The target is a bacterial type II toxin-antitoxin system toxin of the RelE/ParE family.

Target sequence: MRPIQKLELVLTDTAKSDLRAIGKFIAKDNPKAASDFMLELVNKLFSLAENGVTGPSRDHVRKNFRGFPYRNRCFYFWSIDNQMVVVRILDGHQDIASQDFPTTYS

Starting binder: MKVVLRIYKKKIKVKNLEKLLDSVNKVLVVEGDEEALKRVSEELGLKVRRVEIDGEPVAEAVAEGVDLEKIAEIFRKNGLKAEVRELKPSQ

Every structure and outcome here is a computed prediction, untested by experiment.

What does I12->V/V27->I do to the starting binder, the first parent? Loop residue I12 touches target L39, F46 and N43, while strand residue V27 makes no lasting contact.

Result: Predicted affinity rises, and this becomes the parent. V12 keeps F46 and a backbone hydrogen bond to N43 but leaves L39, and binder K9 replaces V24 against F46. The smaller side chain may let its neighbours settle, though either change could be responsible.

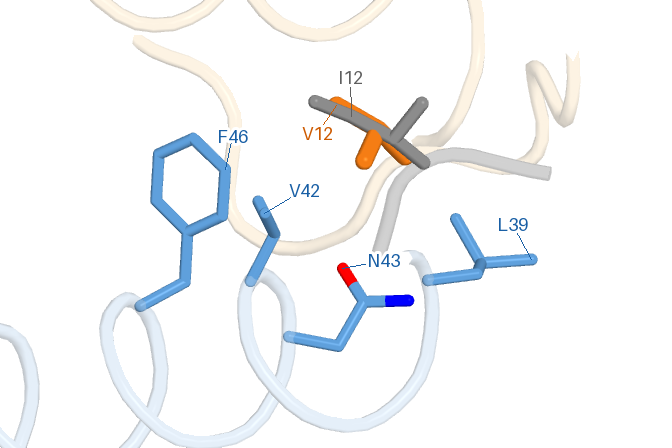
I12->V beside target L39, N43 and F46, with the old side chain gray, the new one orange and target residues blue. In every panel, a dashed line is a polar contact in that particular model; the description keeps to bonds found in a majority of the models.

What about N25->T/L87->I? In the binder's loops, N25 touches target V10 and hydrogen-bonds to L11's backbone, and L87 rests on target E8 and V10.

Result: Predicted binding is much weaker, with no reliable placement. Threonine may be too short for that hydrogen bond, or isoleucine may fit the target strand poorly.

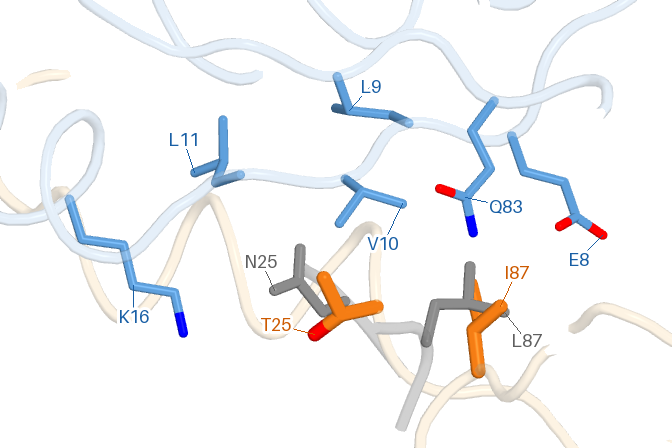
L87->I and N25->T near target E8, V10 and L11.

How does R6->N/D54->N fare? Strand residue R6 forms a salt bridge with target E8, and loop residue D54 grazes target N82.

Result: Predicted affinity holds steady, and the parent stays. Neither asparagine keeps a contact. The salt bridge seems dispensable, though binder R49's new contacts with target R2 and I4 may compensate.

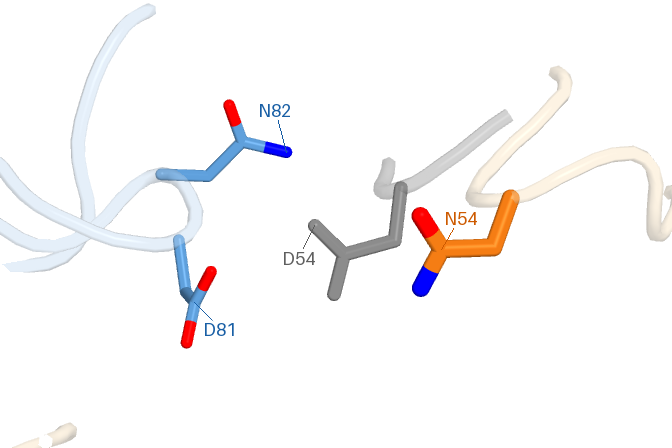
D54->N near target D81 and N82.

What follows from V12->T/K15->F/L21->E? V12 meets target N43 and F46, loop residue K15 touches target L39 and pairs with D36, and helical L21 lies against target K16, L19 and R20.

Result: The modelled interface deteriorates sharply, leaving the binder's position uncertain. Polar groups at two hydrophobic contacts are plausible causes, as is the lost salt bridge.

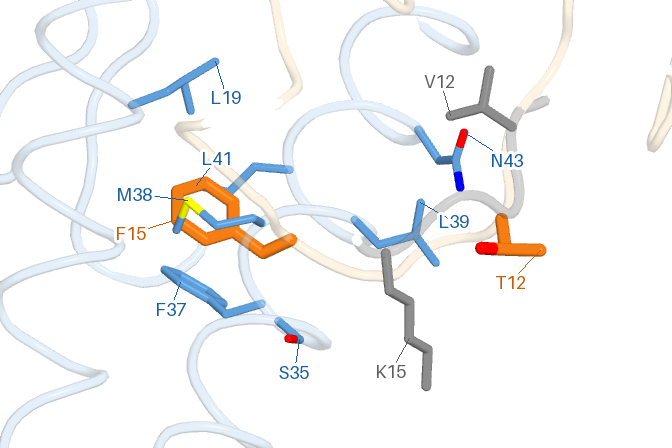
K15->F and V12->T near target S35, L39 and N43.

What happens with L20->P/K88->E? Helical L20 sits against target M38, L39 and V42, and loop residue K88 makes a backbone hydrogen bond to target Q83.

Result: Predicted affinity falls steeply, and no dependable complex emerges. Proline probably distorts the helix and gives up leucine's hydrophobic contacts, although the charge reversal could contribute.

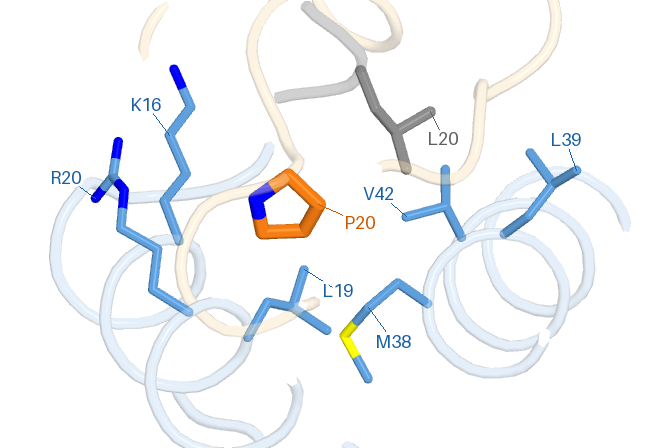
L20->P facing target M38, L39 and V42.

And L21->F/E86->L/K88->R? L21 contacts target K16, L19 and R20, strand residue E86 brushes target K16, and K88 bonds to target Q83.

Result: Predicted binding is far weaker, with no trustworthy pose. The ring may be too bulky for leucine's space, but its effect is not isolated.

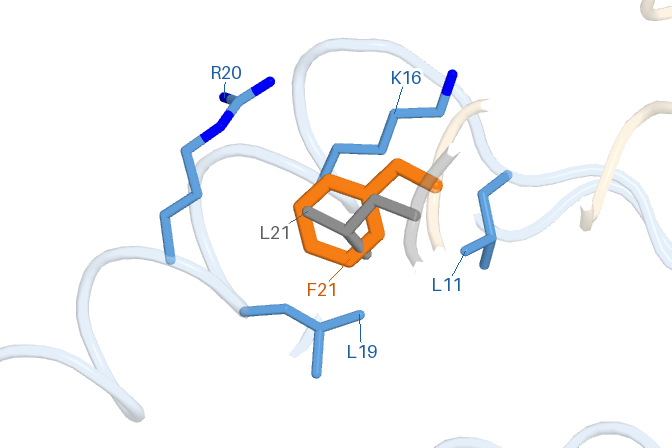
L21->F beside target K16, L19 and R20.

Where does R6->S/R49->M/P89->M lead? R6 pairs with target E8, strand residue R49 lightly touches target K6 and E50, and loop residue P89 rests on target V10 and T12.

Result: The modelled interface deteriorates badly, and the binder cannot be placed reliably. Since R6 was replaceable in step 3, losing proline's rigidity or R49's charge seems the likelier cause.

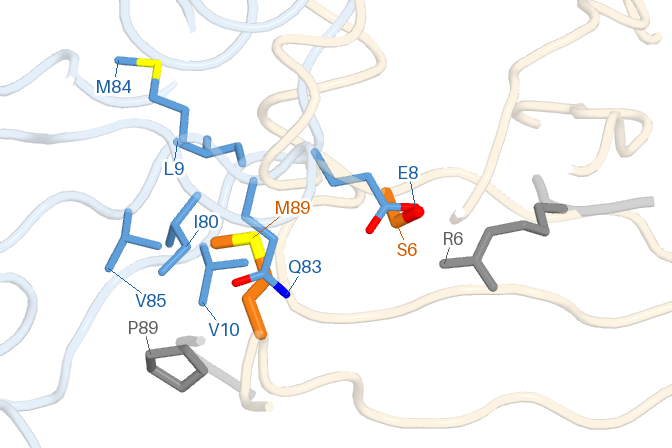
P89->M and R6->S near target E8, V10 and V85.

What is the effect of K9->M/V24->H? Strand residue K9 leans on target F46, and helical V24 on target L9 and L11.

Result: Predicted affinity drops greatly, and the pose is uncertain. A larger, polar histidine probably suits those leucines poorly, though M9 may share the blame.

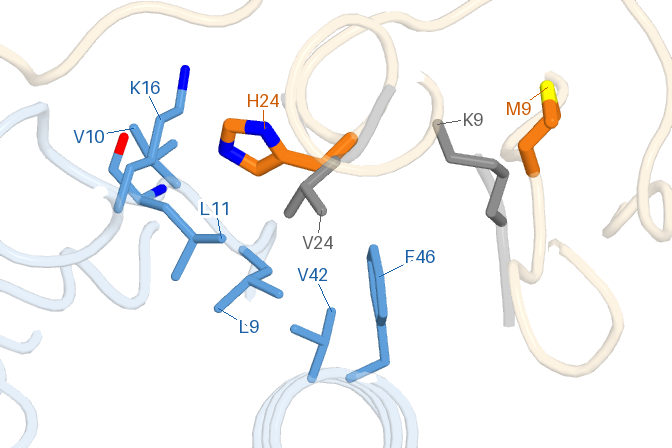
V24->H and K9->M near target L9, L11 and F46.

How about K10->D/E18->L? Strand residue K10 skims target F46, while helical E18 lies along target R20 and forms a salt bridge with it.

Result: Predicted binding weakens greatly, with no settled arrangement. Leucine cannot pair with arginine, and D10 might repel target E50.

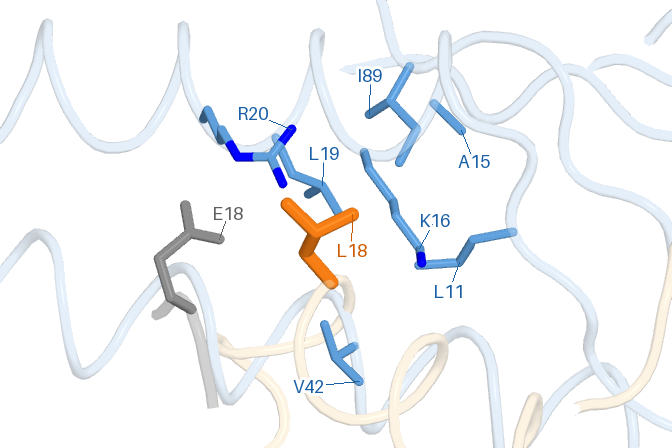
E18->L near target K16, L19 and R20.

What comes of V14->E/L17->F/V48->P? Loop residue V14 grazes target L39, helical L17 touches target R20 and M38, and loop residue V48 has no regular partner.

Result: The modelled interface improves, making this the new parent. F17 leaves R20, keeps M38 and adds target G23, A34 and S35. E14 and P48 gain no contacts, while binder Y8, K11 and R49 pick up target Q5, N43 and I4, respectively. The ring plausibly fills space beside these small helical residues, though no variant tests it alone.

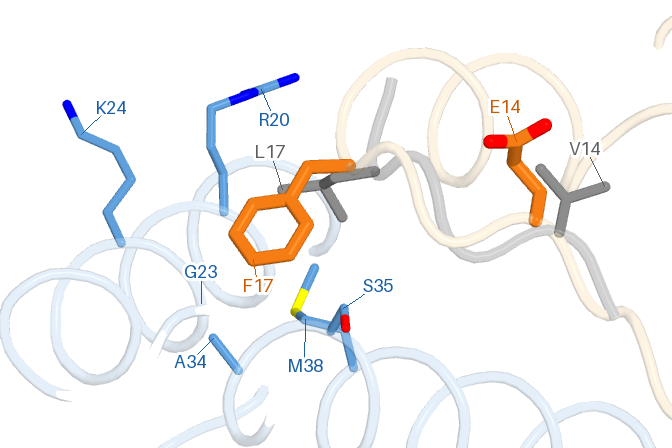
L17->F and V14->E, with target G23, A34, S35 and M38.

What does R6->Y/E52->K/L87->F bring? R6 pairs with target E8, strand residue E52 makes no stable contact, and L87 covers target E8 and V10.

Result: Predicted affinity falls a long way. F87 keeps both partners, but the salt bridge goes, as do hydrogen bonds from binder Y8 to target E8 and binder K11 to target N43. Aromatic bulk near E8 may nudge the binder out of position.

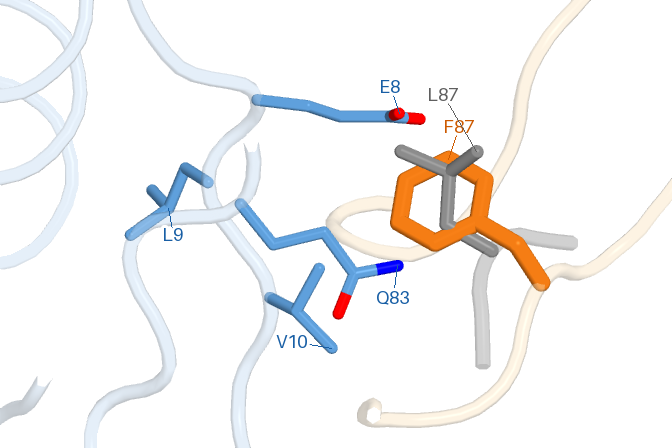
L87->F beside target E8 and V10.

What happens with L21->F/E86->K? L21 now touches target L19, R20 and M38, and E86 brushes target K16.

Result: Predicted binding is much weaker, without a credible pose. Crowding by F21 would fit step 6 too, but both steps also remove E86's negative charge near target K16.

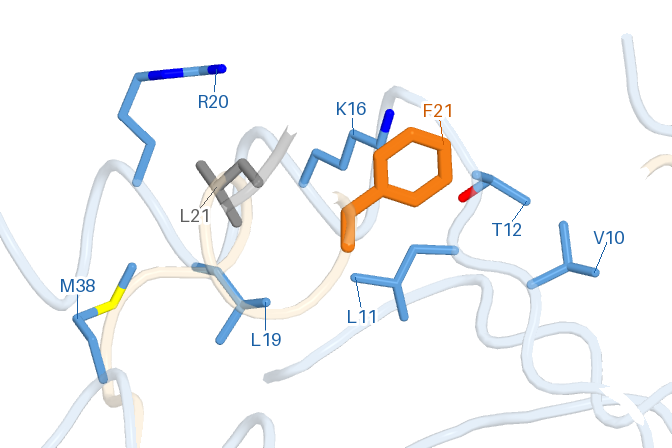
L21->F near target L19, R20 and M38.

How does R49->P/P89->R/S90->K turn out? R49 touches target M1 and I4 and hydrogen-bonds to R2's backbone. P89 meets target V10, and loop residue S90 touches target I80 and D81 and bonds to Q83.

Result: The modelled interface deteriorates severely. P49 loses its partners, R89 moves to target V85 and Y105, and K90 only grazes D81 and Q83. Lost hydrogen bonds and a proline within a strand could both matter.

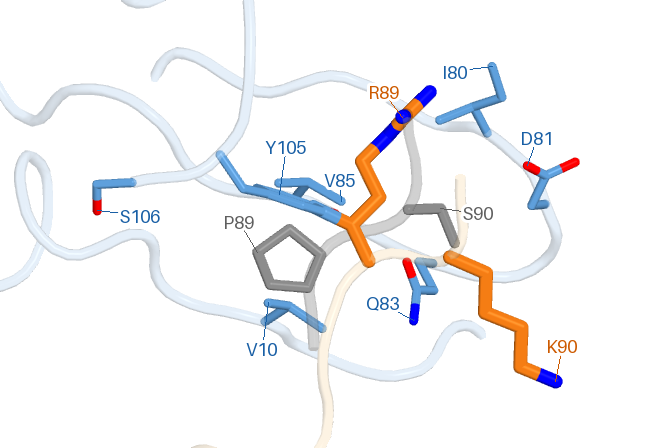
S90->K and P89->R near target D81, Q83, V85 and Y105.

What about K11->L/E14->D/L20->I? Loop residue K11 makes a backbone hydrogen bond to target N43, E14 skims target L39, and L20 contacts target M38, L39 and V42.

Result: Predicted affinity falls sharply, and the binder shifts. L11 lands on target V42 and F46, while D14 and I20 lose contact. Isoleucine's shape may not suit the patch, or L11 may pull the binder aside.

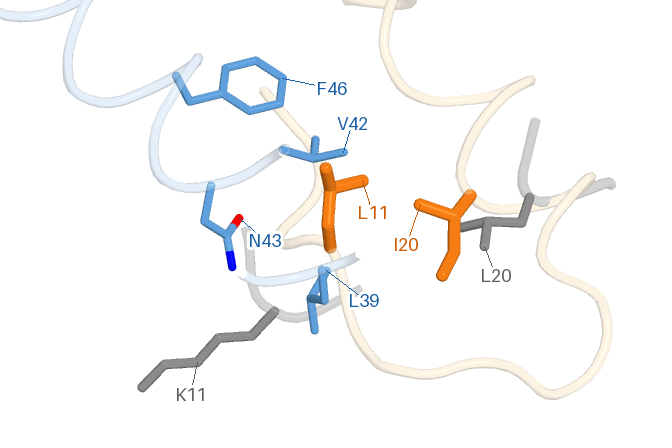
K11->L and L20->I near target L39, V42 and F46.

What follows from E18->I/L20->A/Q91->E? E18 pairs with target R20, L20 meets target M38, L39 and V42, and terminal Q91 grazes target I80 and Y105.

Result: Predicted binding is weaker. I18 touches R20 without a salt bridge, A20 loses its contacts, and E91 remains marginal. Alanine is probably too short, and the lost charge pair may add to the cost.

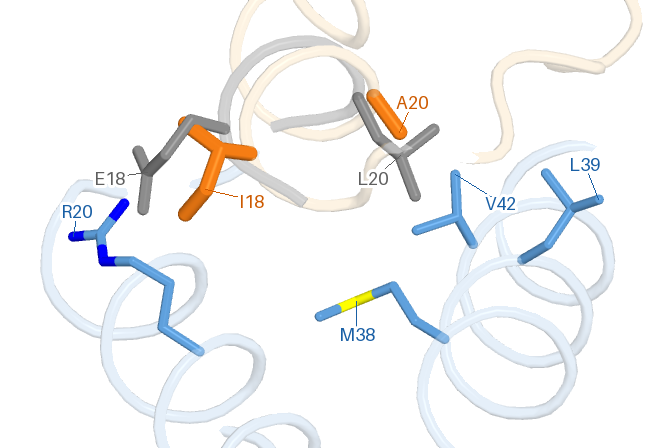
L20->A and E18->I facing target R20, M38, L39 and V42.

What does R49->K/E60->D do? R49 engages target M1, R2 and I4, and strand residue E60 also touches that I4.

Result: The modelled interface scores about the same, so the parent stays. K49 retains only I4, which D60 merely brushes, suggesting that contacts at the target's N-terminus contribute little.

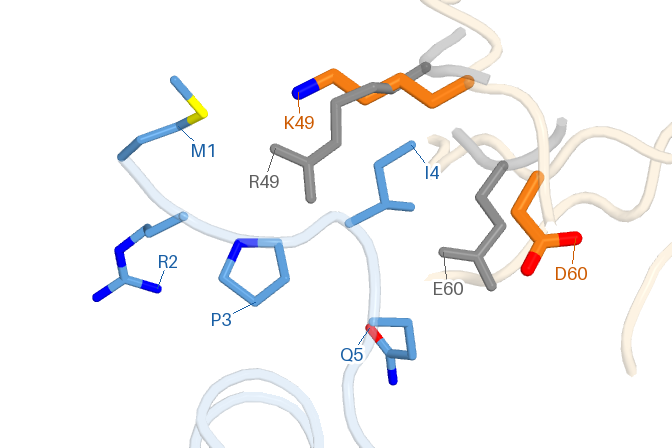
R49->K and E60->D near target M1, R2 and I4.

And K15->H/V62->I? K15 touches target S35 and L39 and pairs with D36, while strand residue V62 skims target I4, Q5 and E50.

Result: Predicted affinity is essentially unchanged, and the parent is kept. H15 retains L39 and trades the salt bridge for a hydrogen bond to S35, while I62 settles against I4 and E50. Gains and losses may cancel.

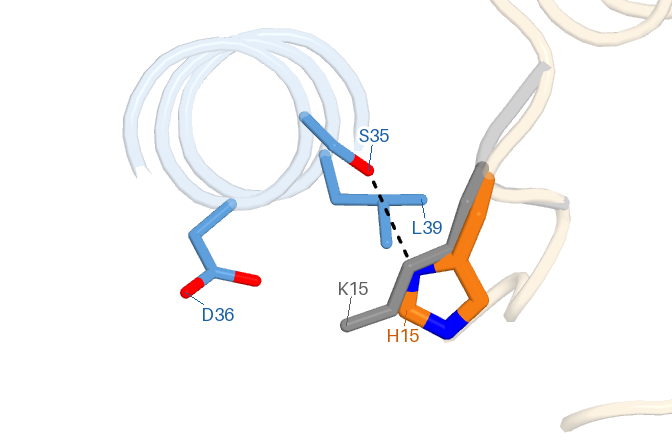
K15->H beside target S35, D36 and L39.

The best design comes from step 10 and carries I12->V/V14->E/L17->F/V27->I/V48->P. Its predicted binding is far stronger than the starting binder's, and its interface is modelled with confidence.

Final binder: MKVVLRIYKKKVKEKNFEKLLDSVNKILVVEGDEEALKRVSEELGLKPRRVEIDGEPVAEAVAEGVDLEKIAEIFRKNGLKAEVRELKPSQ

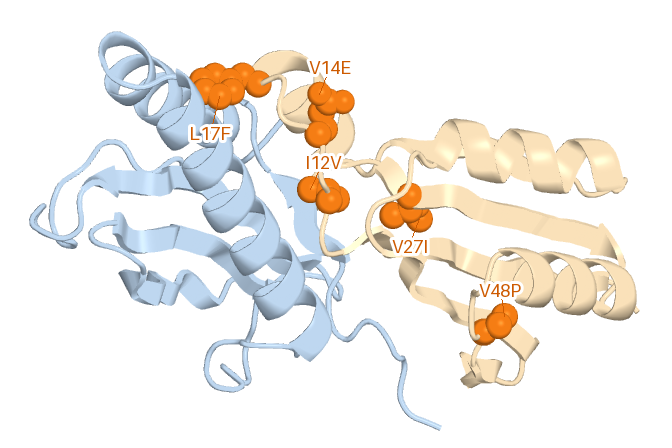
The final complex, with the target pale blue, the binder pale orange and changed side chains as orange spheres.

What does this target want from a binder? Most changes were tested in groups, so individual preferences are inferences. The predictions favor a hydrophobic binder helix: aromatic F17 by target G23, A34, S35 and M38, leucines at 20 and 21 against target L19, M38, L39 and V42, and compact V24 on target L9 and L11. Alongside it, they favor acidic E18 opposite target R20 and small, nonpolar V12 by target F46.

They also favor keeping binder N25, L87 and P89 around target V10, and small, polar S90 bonded to target Q83. Binder positions 6, 15, 49 and 60 accept some polar replacements. The predictions argue against proline in the helix or strands, a shorter or beta-branched residue at 20, polar groups at 21 or 24, and aromatic bulk at 21 or 87.